# Fitting a nanobody to a bacterial GIY-YIG domain

The target was a bacterial protein containing a GIY-YIG domain, a compact fold found in many nucleases. The binding site spanned several strands and the neighbouring helices and loops, and the binder was a nanobody of 126 residues.

Target sequence: MFFVYILQSVRRKRFYIGVSANVGKRLQEHNAGYTKSTKPYRPWRLIYSEAHPSKTKASKREWHLKHPAGYLEKRSIIEQYAQ

Starting nanobody: QVQLQESGGGLVMTGGSLRLSCAVSGRTSRLQELAWFRQAPGKEREFVSGMVVSDGSTYSADSVKDRFTISRDKTKNTVYLQMNSLKPEDTAVYYCAADYAEDEDDDYGITFNLYWGQGTQVTVSS

Predicted starting complex, target first:
Amino acid sequence: MFFVYILQSVRRKRFYIGVSANVGKRLQEHNAGYTKSTKPYRPWRLIYSEAHPSKTKASKREWHLKHPAGYLEKRSIIEQYAQ
Amino acid sequence: QVQLQESGGGLVMTGGSLRLSCAVSGRTSRLQELAWFRQAPGKEREFVSGMVVSDGSTYSADSVKDRFTISRDKTKNTVYLQMNSLKPEDTAVYYCAADYAEDEDDDYGITFNLYWGQGTQVTVSS
């Protein structure tokens, strides 16, 4: 199983979308500062995840949510799950 | 910041063609993607077509992908939507939108706001 996940920055009005087979471990890596793009906005909290049967399907979904084609759906997910 | 201004909307007959323009001004160096959306009366705004600025690749919603083409004139910072074989269901306000990197290390995964133009009305009569 691969997961498309969304993180919310605790201190900034920022969100991050990624794919991982192990979201808990990936979140720990983000908060440890090992990812350049998420490092300035630490700490991060997981607010949403969805499972996909393959990396290919998860990556296609991630691409969709990161681009204008998925913008409205991304906004809807964020509005429902943001803390 | 970036500013977007659409033009070229109007009234057109079913089967006709129309080209929309979107002038992009302001800080354009961090522009990541340009897109067209539309909103018909009483409906949610929906994606129409997009272009990735870095490599020029384009993609469109299935409902328009054989009829509408997004293109860009790099020298004028203008994006176009060529609309062919227009149908009454294409009637909507059309919006230009920009995905714009706020920071140098922003990578599509961080920003959730598009910058929007004011919209231009397209009306397709039967």

Residues are numbered sequentially along each chain, not by an antibody scheme. All structures and outcomes here were predicted by computation, and none was checked in the lab. Each design added substitutions to the best binder so far, called the reference.

## CDR3 along the target's strands and helices

The first design was D99M, in CDR3, where the binder's Asp99 only grazed target Lys66. Applied to this binder, D99M was predicted to benefit binding. Met99 rested against target Pro68, whose nonpolar ring probably suited methionine better than a charged side chain. Although binder Phe112 lost contact with target Phe15, this became the reference.

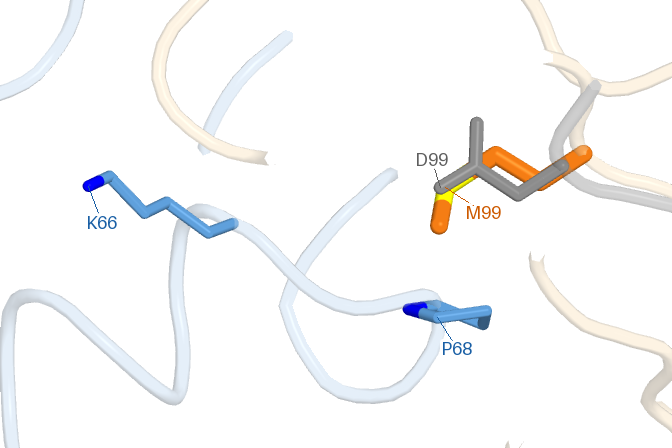
D99M beside target Lys66 and Pro68, with the old side chain in gray, the new one in orange and target residues in blue. The close-ups each come from a single predicted structure, whose polar contacts are dashed; a bond that most other predictions lack is treated as absent in the text.

In G109A + L114Y, the binder's Gly109 had shared a backbone hydrogen bond with target Ile17, and Leu114 had lain against target Tyr71. In simulations, the variant was predicted to bind less favorably than the reference. Ala109 touched target Tyr16 but lost the backbone bond, while Tyr114 reached target Pro68 as Met99 left it. Either disruption could have outweighed the new contacts.

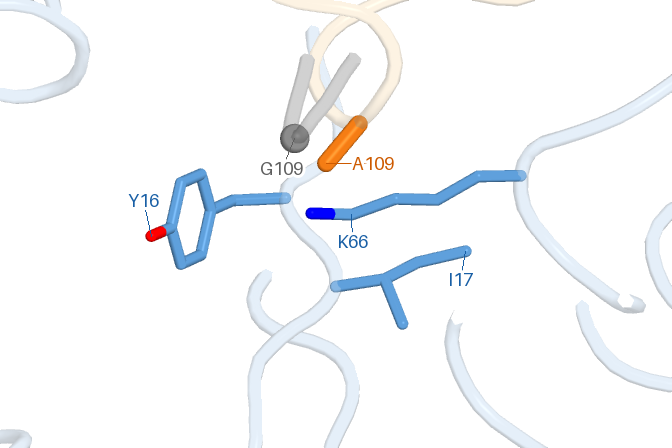
G109A with target Tyr16, Ile17 and Lys66.

E104P + F112H changed two loosely engaged binder residues: Glu104 had no lasting target contact, and Phe112 brushed target Lys66, Tyr71 and Lys74. Taken together, they appeared to favor binding in the model, and both joined the reference. Neither new residue made substantial contact, though binder Asp103 gained a salt bridge to target Arg14. Proline may have steadied the loop, but the contacts explained little.

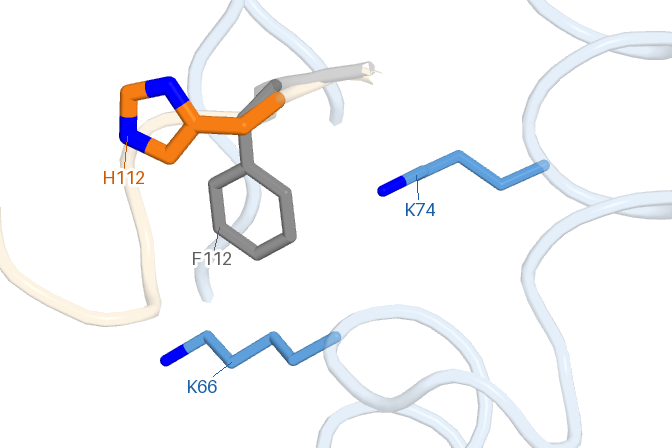
F112H with target Lys66 and Lys74.

Next came E33N + V52I + Y108F + L114W. The binder's Glu33 had hydrogen-bonded to target His67 and touched Pro68, Val52 had grazed that histidine, Tyr108 had leaned on target Lys66 and His67, and Leu114 had met target Tyr71 through packing and a backbone hydrogen bond. The set seemed to diminish predicted affinity greatly. Ile52 gained contacts, but Asn33 and Trp114 lost those hydrogen bonds, and Phe108 moved to target Phe15 and Tyr16. With the Gly109 bond to target Ile17 also gone, CDR3 had probably slipped out of place.

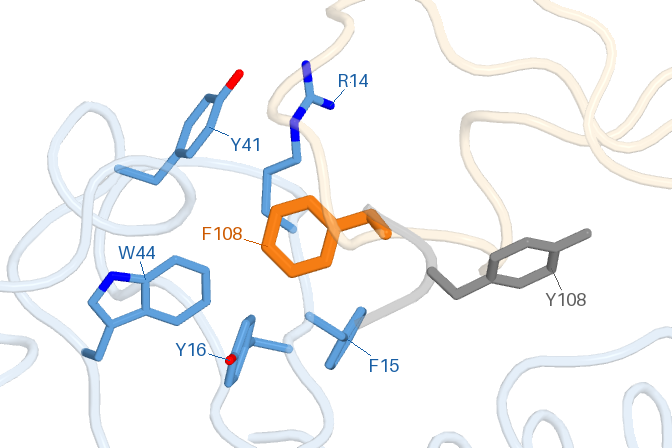
Y108F with target Phe15, Tyr16, Tyr41 and Trp44, the old binder overlaid on the new pose.

D103L + D105Q removed two binder charges. Asp103 had paired with target Arg14 and hydrogen-bonded to Tyr41, while Asp105 had paired with target Lys36. Carrying both substitutions, the binder was expected to attach about as firmly as before, so the reference stayed. Leu103 settled on target Tyr41 and Gln105 on target Lys36 and Pro40, packing that perhaps offset the lost salt bridges.

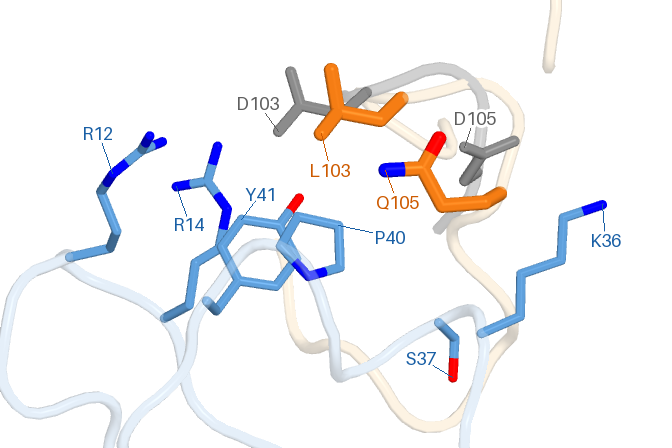
D103L + D105Q with target Arg14, Lys36, Pro40 and Tyr41.

## Around target Lys66, His67 and Pro68

E33D shortened the CDR1 side chain that hydrogen-bonded to target His67 and packed against both it and Pro68. Following E33D, predicted binding was essentially unaltered, and the substitution was not kept. Asp33 retained the hydrogen bond and the proline contact, suggesting that either acid could serve. Binder Asp107 lost its bond to target Ser37 at no evident cost.

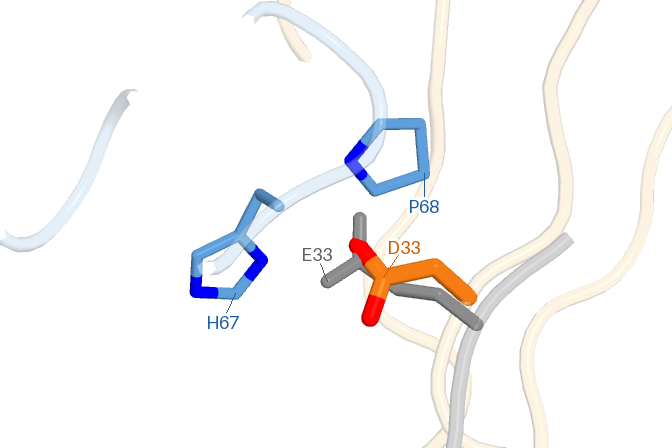
E33D with target His67 and Pro68.

E33G + E102T + Y108W + N113Y changed the binder's Glu33 and Tyr108, both against target His67, along with Glu102 and Asn113, which skimmed target Arg14 and Tyr71 respectively. The combination was predicted to be highly detrimental to binding. Trp108 kept the tyrosine's contacts and Thr102 stayed marginal, but Gly33 and Tyr113 had no stable partners, and Asp103 lost its bridge to target Arg14. Removing the Glu33 side chain was one plausible cause among several.

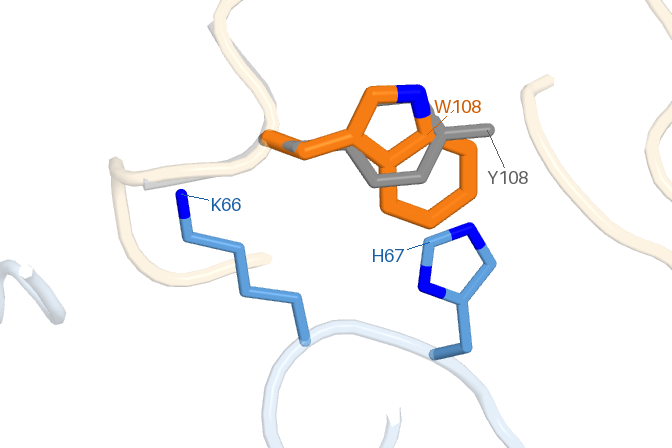
Y108W with target Lys66 and His67.

E33H + G109Q altered the binder residues that hydrogen-bonded to target His67 and Ile17. The variant's computed binding was less favorable than that of the reference. His33 still touched target His67 and Pro68 but without the hydrogen bond, and Gln109 found no consistent contact. The pose shifted and binder Thr111 lost its backbone bond to target Phe15, so weakened pairing with that strand probably contributed.

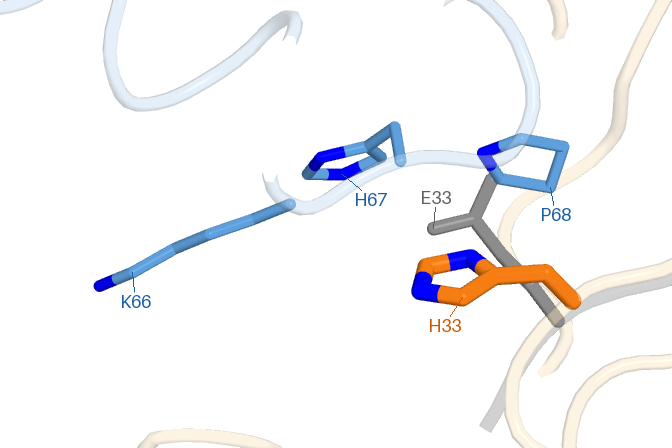
E33H with target Lys66, His67 and Pro68.

Y108R replaced the binder's aromatic ring against target Lys66 and His67. Taken on its own, it appeared to disfavor binding in the model. Arg108 kept the histidine contact but not the lysine, perhaps because a positive charge was a poor neighbour for Lys66.

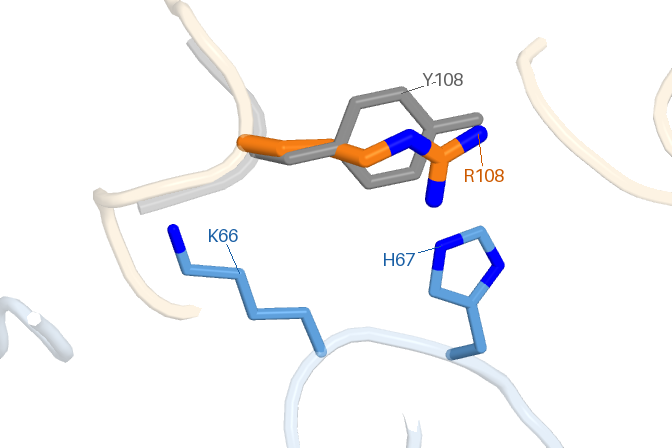
Y108R with target Lys66 and His67.

## The strand edge and its aromatic neighbours

M99H + G109D + I110L + T111V took in the binder's Met99, on target Pro68, and three consecutive residues. Gly109 and Thr111 had backbone bonds to target Ile17 and Phe15 respectively, and Ile110 lay against target Tyr16, Ser37, Tyr41 and Trp44. The set seemed to lower predicted affinity. Both backbone bonds survived and Val111 reached target Ile78, but His99 scarcely met the target and Leu110 lost target Ser37 and Tyr41. Asp109 paired with target Lys66 while sitting near the like charge of Glu62. Thinner packing, repulsion or lost hydrogen bonds from binder Asp103 and Asp107 could each have mattered.

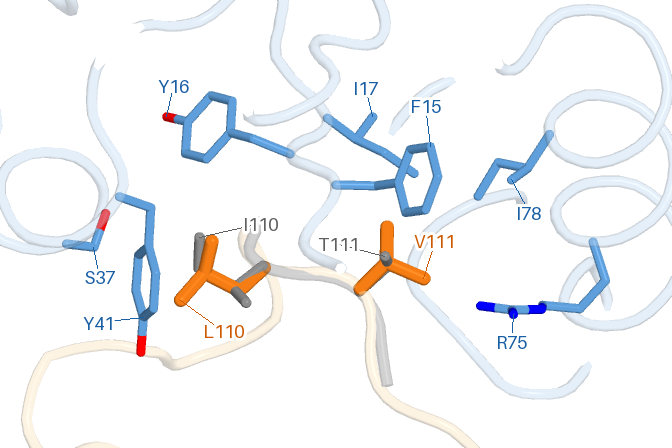
I110L + T111V with target Phe15, Tyr16, Ile17, Ser37, Tyr41 and Ile78.

V52I + I110F + T111V + N113D revisited the binder's Ile110, on the same aromatic patch, and Thr111, against target Phe15, Ile17 and Lys74. Val52 and Asn113 had only brushed target His67 and Tyr71 respectively. Carrying all four, the binder was predicted to attach more firmly, and it became the reference.

Phe110 extended the packing to target Arg14 and Thr38, Val111 added target Ile78, and Ile52 pressed on target His67. Asp113 hydrogen-bonded to target Tyr71 and formed a salt bridge with Arg75, while binder Glu102 and Asp106 paired with target Arg14. Fuller packing and better charge matching probably both helped, though no single substitution could be credited. V52I and T111V had each appeared in a poorer design, showing how a group can obscure its members' effects.

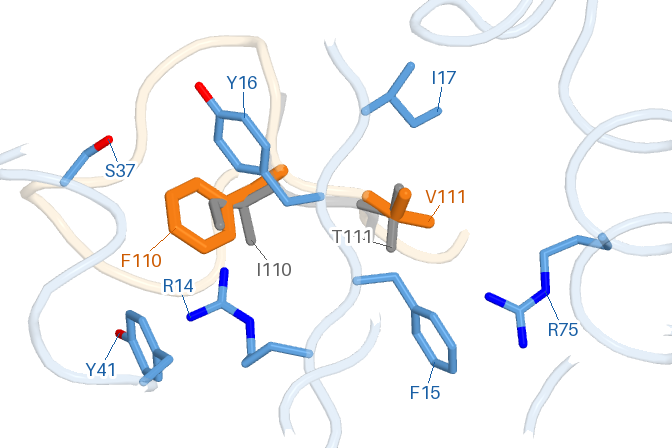
I110F + T111V with target Arg14, Phe15, Tyr16, Ile17, Ser37 and Tyr41.

D107S changed a binder aspartate that hydrogen-bonded to target Tyr16 and Ser37 and packed against the tyrosine. Following D107S, predicted binding was sharply reduced. Ser107 hardly reached Tyr16, and binder Glu102 lost its hold on target Arg14. The aspartate had probably secured this stretch of CDR3 in a way the shorter, neutral serine could not.

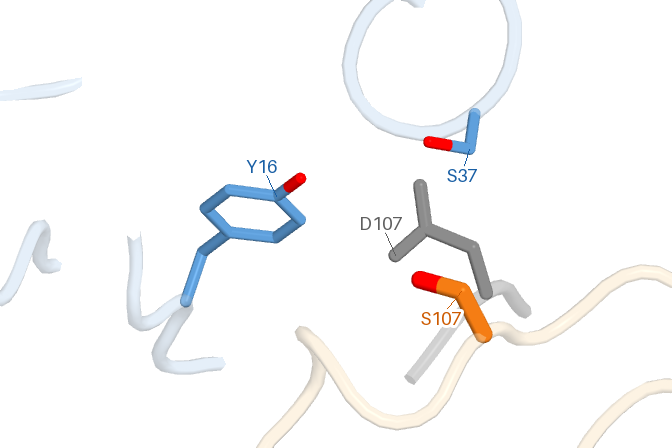
D107S with target Tyr16 and Ser37.

E33D + D107P changed that same aspartate along with the binder's glutamate at target His67. The pair was predicted to be detrimental to binding. Asp33 preserved its contacts, whereas Pro107 made no lasting ones and Glu102 again left target Arg14. Since E33D had been neutral in an earlier reference, proline was the likelier cause. Binder Asp106 picked up a hydrogen bond to target Tyr16, perhaps softening the loss.

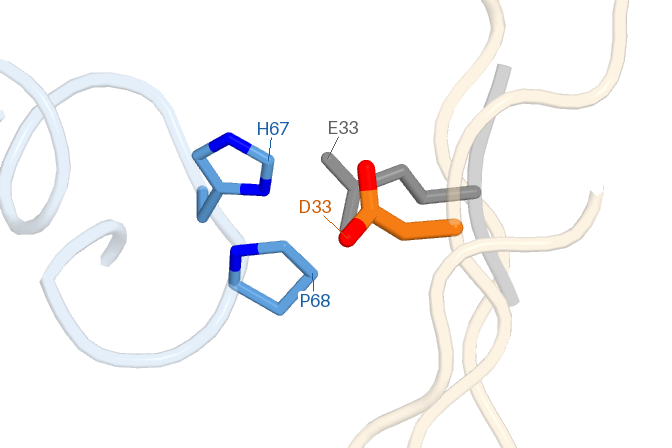
E33D with target His67 and Pro68.

## Between the Pro68 loop and the strands

M99I altered the binder's methionine on target Pro68. In simulations of the complex, the variant was predicted to bind less favorably than the reference. Ile99 still touched the proline, but contacts faded between binder Phe37, Glu102 and Asp107 and target Leu72, Arg14 and Tyr16, respectively. A branched side chain may have fitted less easily than flexible methionine.

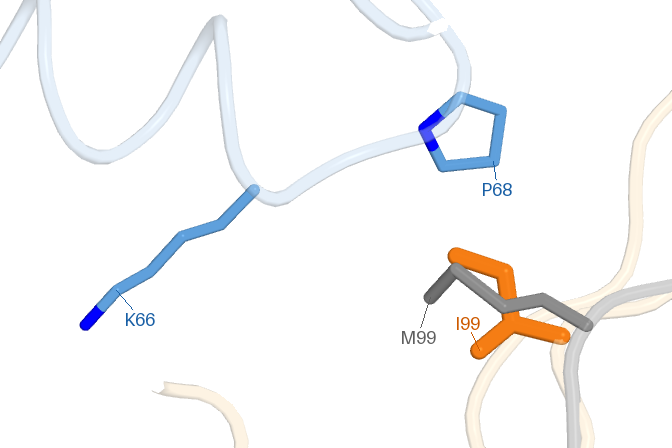
M99I with target Lys66 and Pro68.

In A35G + Y59R + G109V + L114Y, the binder's Ala35 had touched target Pro68, Tyr59 had covered target Trp63 and Ala69, and Gly109 and Leu114 had made backbone hydrogen bonds to target Ile17 and Tyr71. Together, the substitutions appeared strongly to disfavor modelled binding. Arg59 added a hydrogen bond to target His64, but Gly35 lost contact and both backbone bonds vanished. The pose shifted, putting Val109 on the patch that Phe110 had filled, which suggested that CDR3 had slid along the strand.

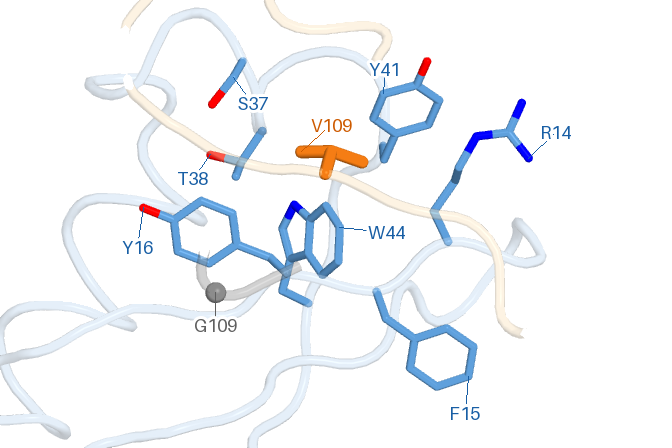
G109V with target Arg14, Ser37, Thr38, Tyr41 and Trp44, the old binder overlaid on the new pose.

D103N + Y108N + F110Y + L114I changed the binder's Asp103, bonded to target Tyr41; Tyr108, on target His67; Phe110, on the aromatic patch; and Leu114, on target Tyr71. The set seemed to diminish predicted affinity markedly. Asn103 and Asn108 largely disengaged, and Ile114 lost the backbone bond. Tyr110 hydrogen-bonded to the backbone of target Ser37 but gave up Tyr16, Thr38 and Trp44, perhaps because its hydroxyl displaced the ring.

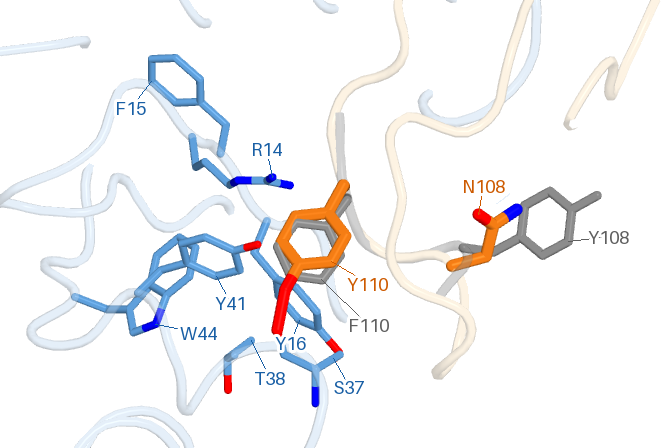
Y108N + F110Y with target Arg14, Tyr16, Ser37, Thr38, Tyr41 and Trp44.

## What this target wants from a binder

The best design carried V52I + D99M + E104P + I110F + T111V + F112H + N113D. It was predicted to bind far better than the starting nanobody, with a confidently modelled interface.

Final nanobody: QVQLQESGGGLVMTGGSLRLSCAVSGRTSRLQELAWFRQAPGKEREFVSGMIVSDGSTYSADSVKDRFTISRDKTKNTVYLQMNSLKPEDTAVYYCAAMYAEDPDDDYGFVHDLYWGQGTQVTVSS

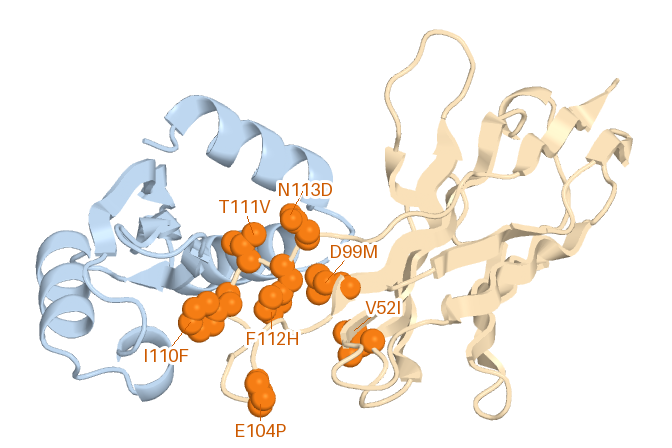
The whole final complex, with the target in pale blue, the binder in pale orange and side chains that differ from the start as orange spheres.

The predictions favored a CDR3 whose backbone paired with target Ile17 and Phe15 through binder Gly109 and Val111, with Phe110 between them against target Tyr16, Tyr41 and Trp44. They also favored nonpolar cover for target Pro68, supplied by binder Met99, Ala35, Phe37 and Phe47. Binder Ile52 and Tyr108 packed on target His67, Tyr59 on target Trp63, and Leu114 and Trp116 on target Tyr71.

Acidic binder residues complemented this packing: Asp107 at target Tyr16 and Ser37, glutamate or aspartate at position 33 for target His67, and partners for target Arg14 and Arg75. The acids at binder positions 103 and 105 looked more replaceable.

Single substitutions argued against serine at binder position 107, arginine at 108 and isoleucine at 99. Every design replacing Gly109 or Leu114 also fared worse, although always alongside other changes, so the predictions favored keeping both with less certainty.